Designing a minibinder against an RloB domain protein

The target is an RloB domain-containing protein from Bacteroidales, and the sequence used may be just one of its domains. The site combines an exposed strand with neighboring helices and loops.

Target sequence: IENCKREYVVTKNDKTFLMFDLDVDGMLEHLQSIPDAVLLVSNPCIELWYLLHFEECHAELTQNTCIKKLKRHLERYTKGTLVLNEKQLLSDKTSEATARAKVLEIYNNPSTTVYKMTDLLESL

Starting binder, 68 residues: QNFMQRYVEIPKSDKRQLRDEMLDFINEFDRMPDNAPPPPPPPPPPPLPPGAKVGRFTVRILDPEEQQ

Backbone model:
């Protein structure tokens, strides 16, 4: 994989995102030093990104509470297994999720930087 | 394994496909086991950063001229 970077160069039209969990000490600071990577992190969990498609979230919450709130909108939600109709509902609401995520203080609970990936859509 | 990557080429005009691919990436990342302690495996797992779960998503946006 290392050899691929020499001949099959990432073009200026390529955007690279790194998703990781915030629970690893020093990882955020380490990855922030990488100049061409956009970091995608969610606090308390990735389900916050899904939840923001359907409602605002400003108060600190746990992963369990976040998932409970999400299930009010996606009743059959199962972690890691989005089904087609769930994907369609989320895809239709990307702009709402982006706007709601942008007003949250980065890295705090609650927050998600996944909106930086959807901002790619807006720049097109 | 604690690393995944996904590479996609998406026409600039197809924002629905881009949104769908973003959701697929997120779902694949979320499907990876969190810091799963390896069971005492007969074969050792590949070398991975300790405790790290990382997903890399690379998107190439195709100009309409490049599609044709």
């Amino acid at each position: 994989i290392e050899n691929c970077k020499r001949e099959y160069v990432v073009t200026k039209n390529d955007k690279t995102f790194l998703m990781f969990d915030l629970d690893v000490d020093g990882m955020l600071e380490h990855l922030q030093s990488i100049p061409d990577a956009v970091l995608l992190v969610s606090n308390p969990c990735i389900e916050l990104w899904y939840l923001l498609h359907f409602e605002e979230c400003h108060a600190e919450l746990t992963q369990n509470t976040c998932i409970k709130k999400l299930k009010r909108h996606l009743e059959r939600y199962t972690k890691g297994t989005l089904v087609l109709n769930e994907k369609q509902l989320l895809s239709d609401k990307t702009s709402e999720a982006t706007a709601r995520a942008k007003v949250l203080e980065i890295y705090n609970n609650p927050s998600t930087t996944v909106y930086k990936m959807t901002d790619l859509l807006e720049s097109l | 394994q604690n690393f995944m990557q996904r590479y996609v080429e998406i026409p600039k005009s197809d924002k629905r496909q881009l949104r769908d691919e973003m959701l697929d990436f997120i779902n694949e990342f979320d499907r990876m086991p969190d810091n799963a302690p390896p069971p005492p495996p007969p074969p050792p797992p590949p070398p991975l950063p300790p405790g790290a779960k990382v997903g890399r998503f690379t998107v190439r946006i195709l100009d309409p001229e490049e599609q044709q």

The binder's first helix lies against target I46, Y50, residues 79–91 and residues 117–124. Binder residues 55–61 form a strand that pairs with target residues 13–19. Each step changes the parent sequence, the best binder so far. Structures and binding effects are all computed, and none has been tested experimentally.

1. R60W has a negative predicted effect. The strand arginine forms a salt bridge with target D14. Tryptophan still lies against that aspartate and adds target V10, but it has no charge to offer, and the extra packing apparently does not compensate.

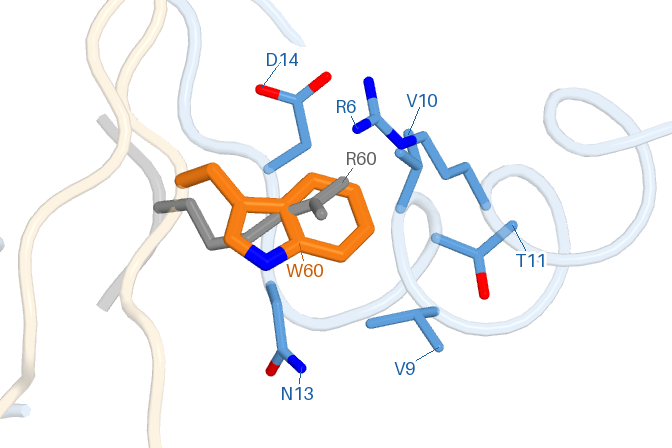
R60W near target V10 and D14, with the old side chain gray, the new one orange and target residues blue. In every panel, a dashed line is a polar contact in that particular model; the text follows the consensus of the predictions, so the two can differ.

2. R16N with G55L is a poorer predicted binder. Helix position 16 has no stable target contact either way. On the strand, leucine keeps glycine's backbone hydrogen bond to target M19 and adds no packing. Binder N27 loses a hydrogen bond to target L82, but neither change can be singled out.

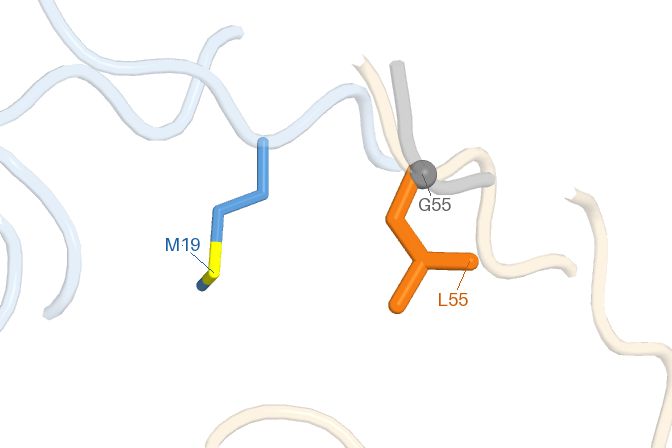
G55L beside target M19.

3. L18K with F25H is predicted to diminish binding severely, and no reliable bound arrangement emerges. In the parent's helix, L18 rests on target L120 and L121, and F25 on target M19 and M117. Putting charged and polar groups against these nonpolar surfaces probably undermines the interface core.

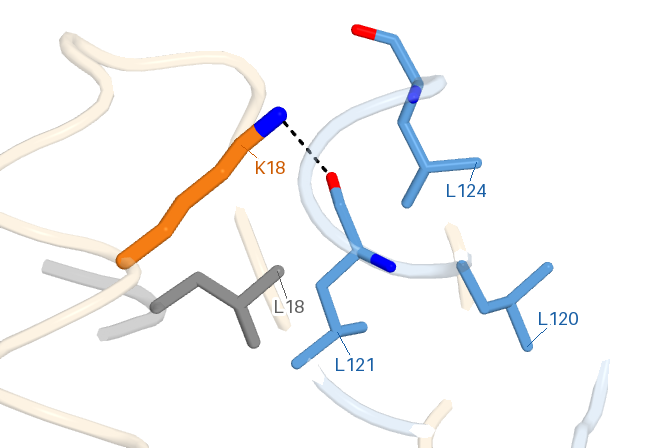
L18K with target L120, L121 and L124.

4. N35Q with K53E leaves the prediction about level. Both are loop positions: 35 makes no lasting contact, and 53 only grazes target M19 and F20 with either charge. Such loose contact may explain the tolerance.

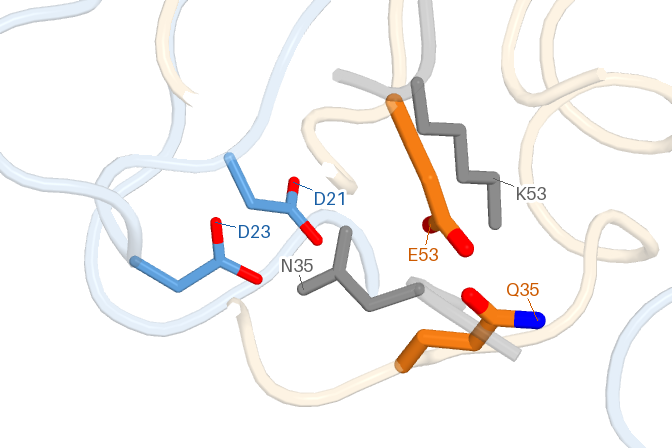
K53E and N35Q with target D21 and D23.

5. K12D with R56I makes no appreciable predicted difference. Loop residue 12 skims target L124 before and after. On the strand, isoleucine keeps arginine's contact with target L18 and trades T16 for Y8, suggesting that position 56 supplies packing more than charge.

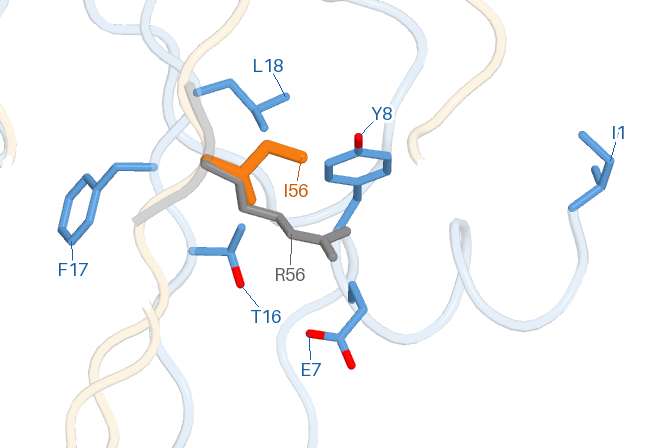
R56I among target Y8, T16 and L18.

6. L18I with F57Y comes out behind in the prediction. The branched isoleucine shifts the helix contact from target L120 and L121 to L121 and E122. Tyrosine keeps the strand's contacts with target F17 and M117, but brings a hydroxyl to a nonpolar patch. Either could be the cost.

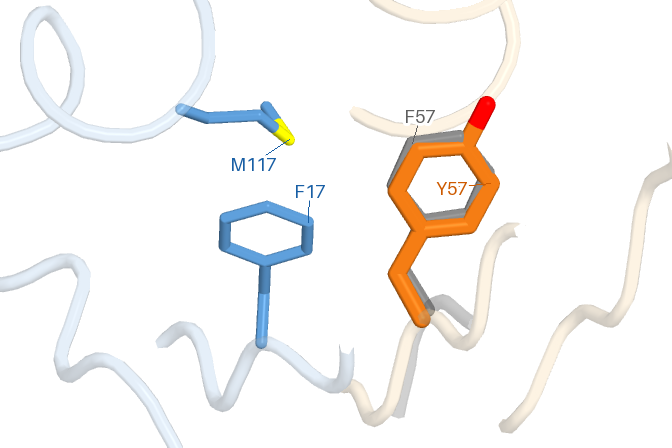
F57Y against target F17 and M117.

7. N27G with D30V roughly ties with the parent sequence in the prediction. Glycine gives up the helix's hydrogen bonds to the backbone of target T81 and L82. Valine still packs against target I46, K79 and G80, losing the salt bridge to K79 but also the nearby like charge of E47. Those effects may offset each other.

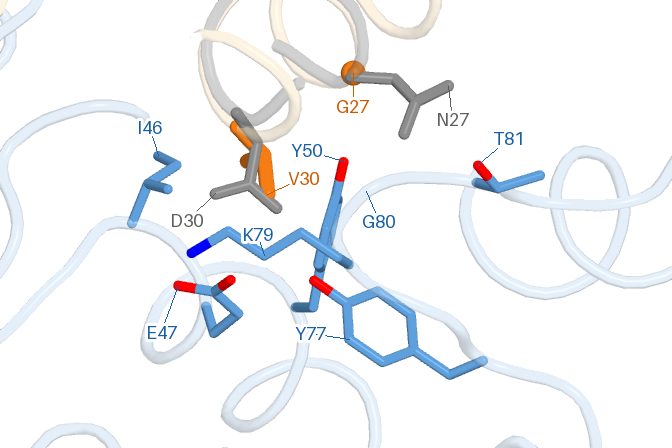
D30V and N27G near target I46, E47, K79, G80 and T81.

8. D30A alone is also neutral by the score. Alanine drops the salt bridge to target K79 and the hydrogen bond to G80, and only brushes this region. Aspartate seems to contribute little overall, perhaps because it sits close to target E47.

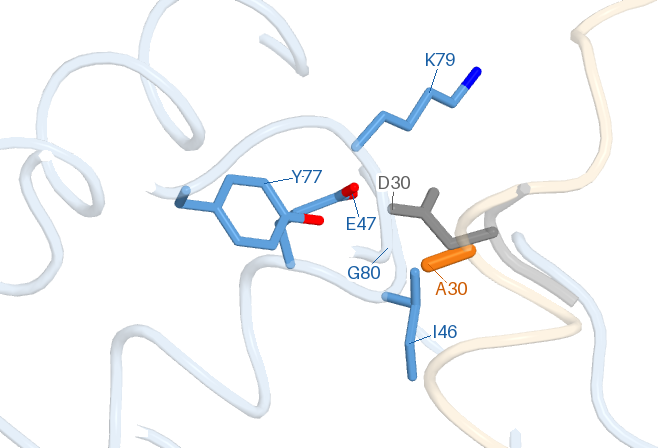
D30A near target I46, E47, K79 and G80.

9. P44F is predicted to boost binding and enters the parent sequence. The loop proline has no persistent target contact, and phenylalanine only just reaches target Y8. Nearby, binder P46 begins to pack against target H30. The ring's own contact explains little; replacing a rigid proline may let the loop settle closer.

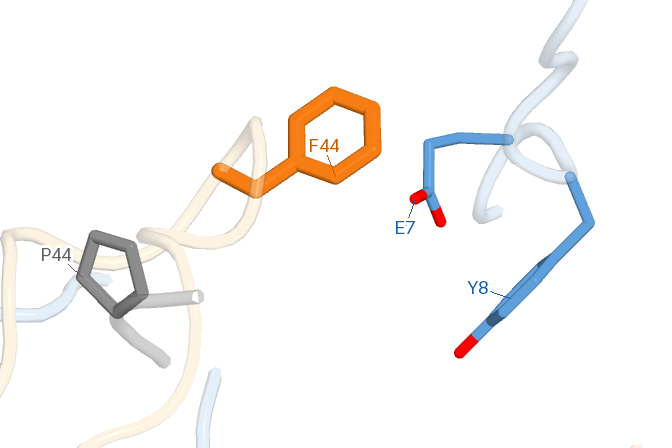
P44F near target E7 and Y8, with the old binder laid onto the new pose.

10. P33M with N35Q is inferior by the score. In the loop after the helix, methionine reaches target D21, which proline did not, while position 35 stays unengaged. Binder P46 loses target H30. Since N35Q was tolerated in step 4, suspicion falls on the methionine, a nonpolar group meeting a carboxylate.

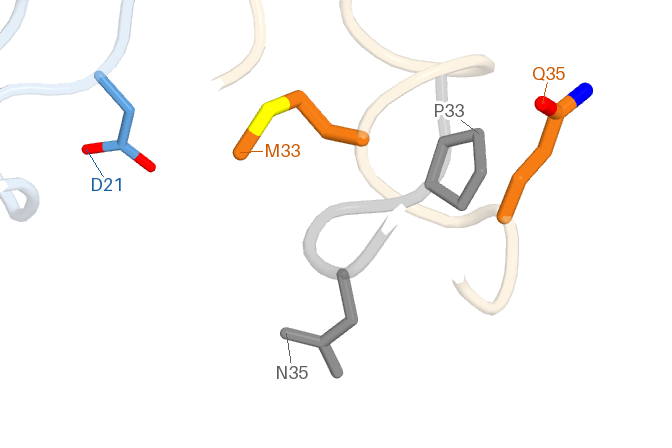
P33M and N35Q with target D21.

11. A52G with G55A comes out ahead in the prediction, and both join the parent sequence. Loop position 52 still grazes target V24 and M27, and strand position 55 keeps its backbone bond to target M19. The gains lie elsewhere: binder V54 packs on target M27, and binder P46 and K15 form hydrogen bonds with target H30 and L124, respectively. Flexibility at 52 and a firmer strand at 55 might seat the loop better, though their shares are unknown.

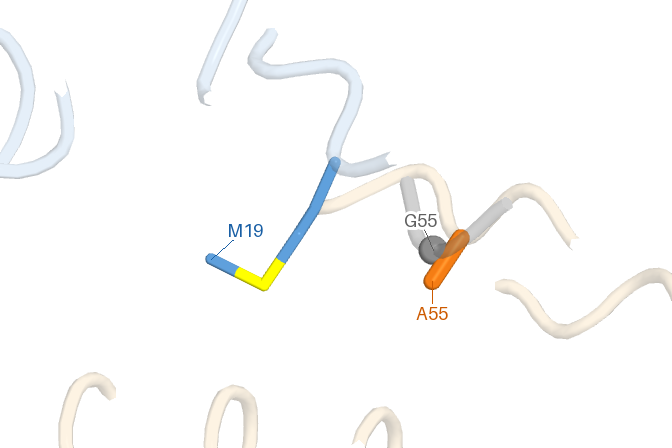
G55A beside target M19.

12. N27Y with A55W has a strongly negative predicted effect. Tyrosine abandons asparagine's hydrogen bonds to target G80 and T81 and reaches toward K87, L90 and S91, while binder L23 loses target K87. Tryptophan keeps only the backbone bond to target M19. Bulk may be the trouble at either site, since glycine at 27 was tolerated and leucine at 55 also accompanied a decline.

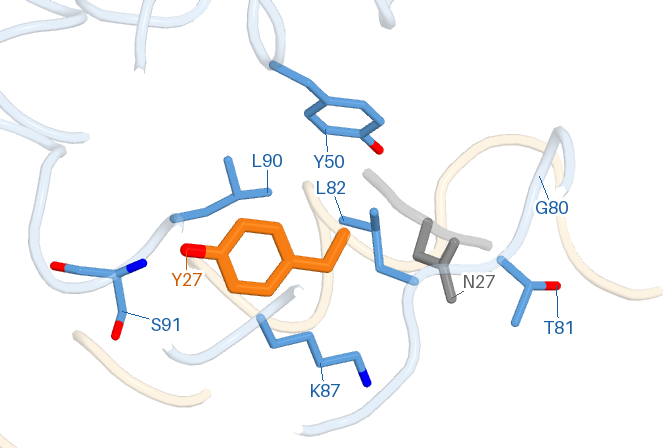
N27Y among target G80, T81, K87, L90 and S91.

13. K15F leaves predicted binding essentially unchanged. This helix position loses its packing and hydrogen bond with target L124 and lies against E122 instead. Binder R19 gains a hydrogen bond to target S91, so the exchange may simply be even.

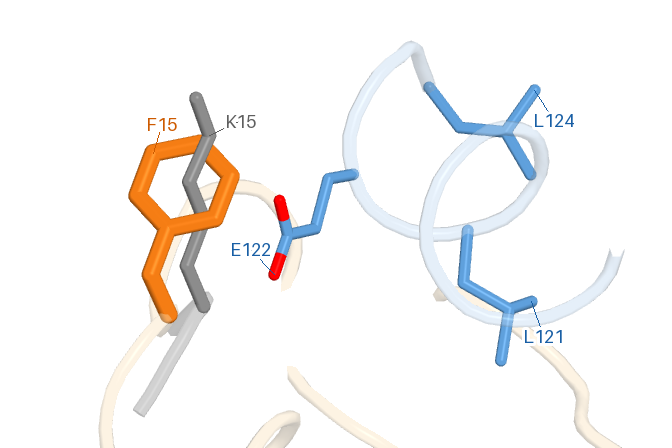
K15F near target L121, E122 and L124.

14. R19L with V59I is about as good a predicted binder as the parent. In the helix, leucine keeps target L121 and swaps S91 for T94. In the strand, isoleucine retains valine's backbone pairing and target L120 contact, and adds target F17, which binder F57 loses. The packing seems mostly redistributed.

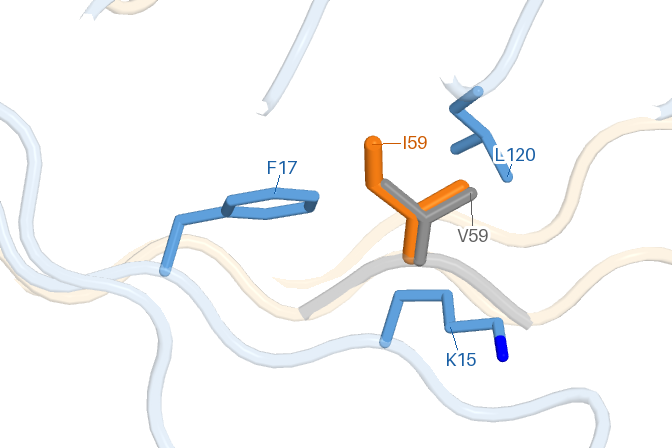
V59I with target K15, F17 and L120.

15. K12L is predicted to diminish binding. Both loop side chains merely brush target L124, so local contacts do not explain it. Farther off, binder P46 and E66 lose hydrogen bonds to target H30 and N13. With aspartate tolerated in step 5, this position may prefer a polar residue.

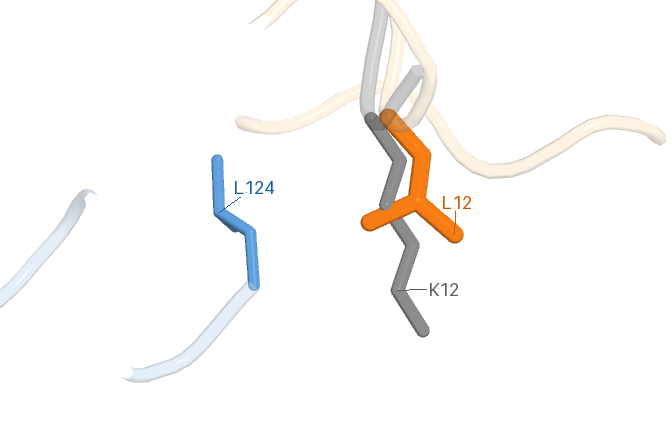
K12L beside target L124.

16. L23F with F29I falls far behind in the prediction. Phenylalanine meets the same target L82, K87 and L90 as leucine, while isoleucine at 29 keeps target M19 but loses F20 and D21. Binder I26 loses target Y50, and binder N27 its bonds to target G80 and T81. Added bulk at one end and reduced reach at the other may unseat the helix.

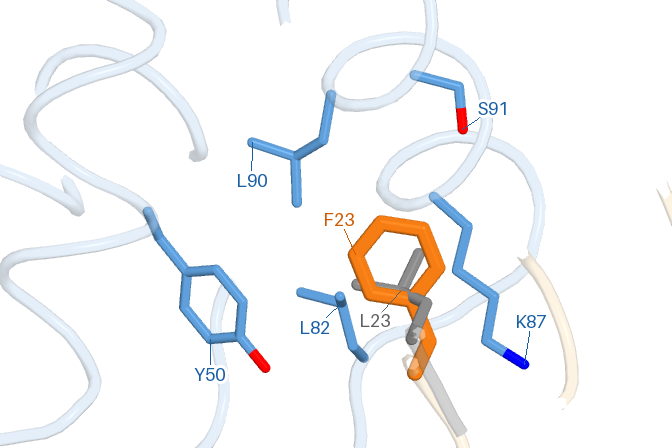
L23F among target Y50, L82, K87 and L90.

17. R19T with K53I is a poorer predicted binder. The short threonine keeps target S91 but no longer reaches L121, which both arginine and leucine contact. Isoleucine at 53 remains peripheral, skimming target M19, F20 and M27. Lost helix packing is a plausible cause, though it is not isolated.

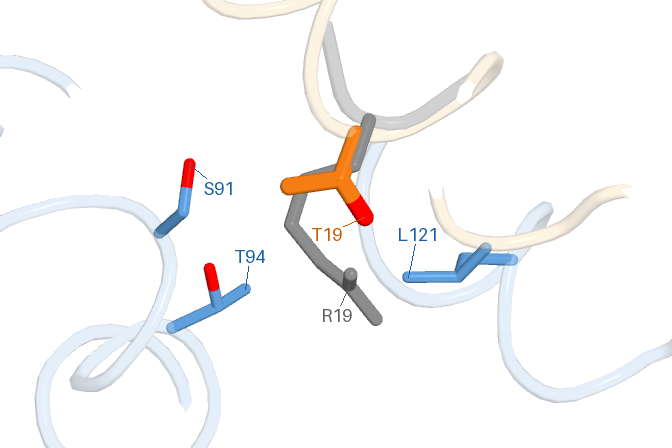
R19T near target S91, T94 and L121.

The best design is the one from step 11, carrying P44F, A52G and G55A, and it is a far better predicted binder than the start. In its confidently modeled interface, F44 lies against target L18 and I34, and the surrounding loop covers target M27 and H30.

Final binder: QNFMQRYVEIPKSDKRQLRDEMLDFINEFDRMPDNAPPPPPPPFPPPLPPGGKVARFTVRILDPEEQQ

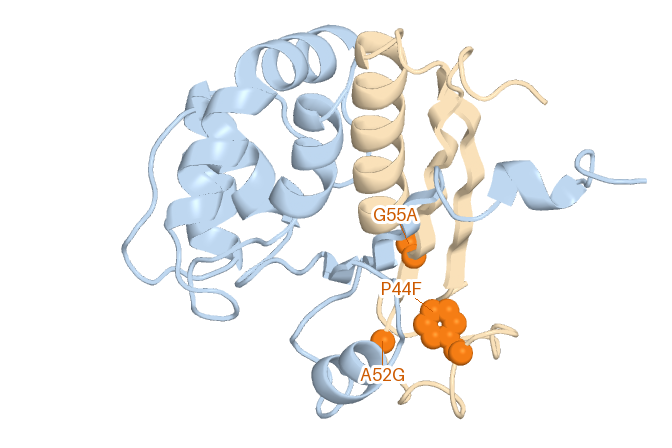
The final complex, with the target pale blue, the binder pale orange and the changed side chains as orange spheres.

The predictions favor a nonpolar helix face beside a backbone-paired strand. Binder L18, M22, F25, I26 and F57 cover target M19, I46, Y50, F17 and the helix bearing M117, L120 and L121. Binder L23 meets target L82 and L90, and F29 reaches target F20. Paired changes at 18 and 25, 18 and 57, or 23 and 29 all fare worse, so polar groups and altered shapes are best avoided there.

Around that core, the models favor arginine at 60 opposite target D14, a side chain at 19 long enough to reach target L121, and a polar residue at 12. They also favor phenylalanine at 44 and the pairing of G52 with A55, which accompany closer loop contact with the target. Large side chains at 27 and 55 look risky, although they were tried only alongside other changes. Binder positions 15, 30 and 56 appear permissive, and the salt bridge to target K79 seems dispensable.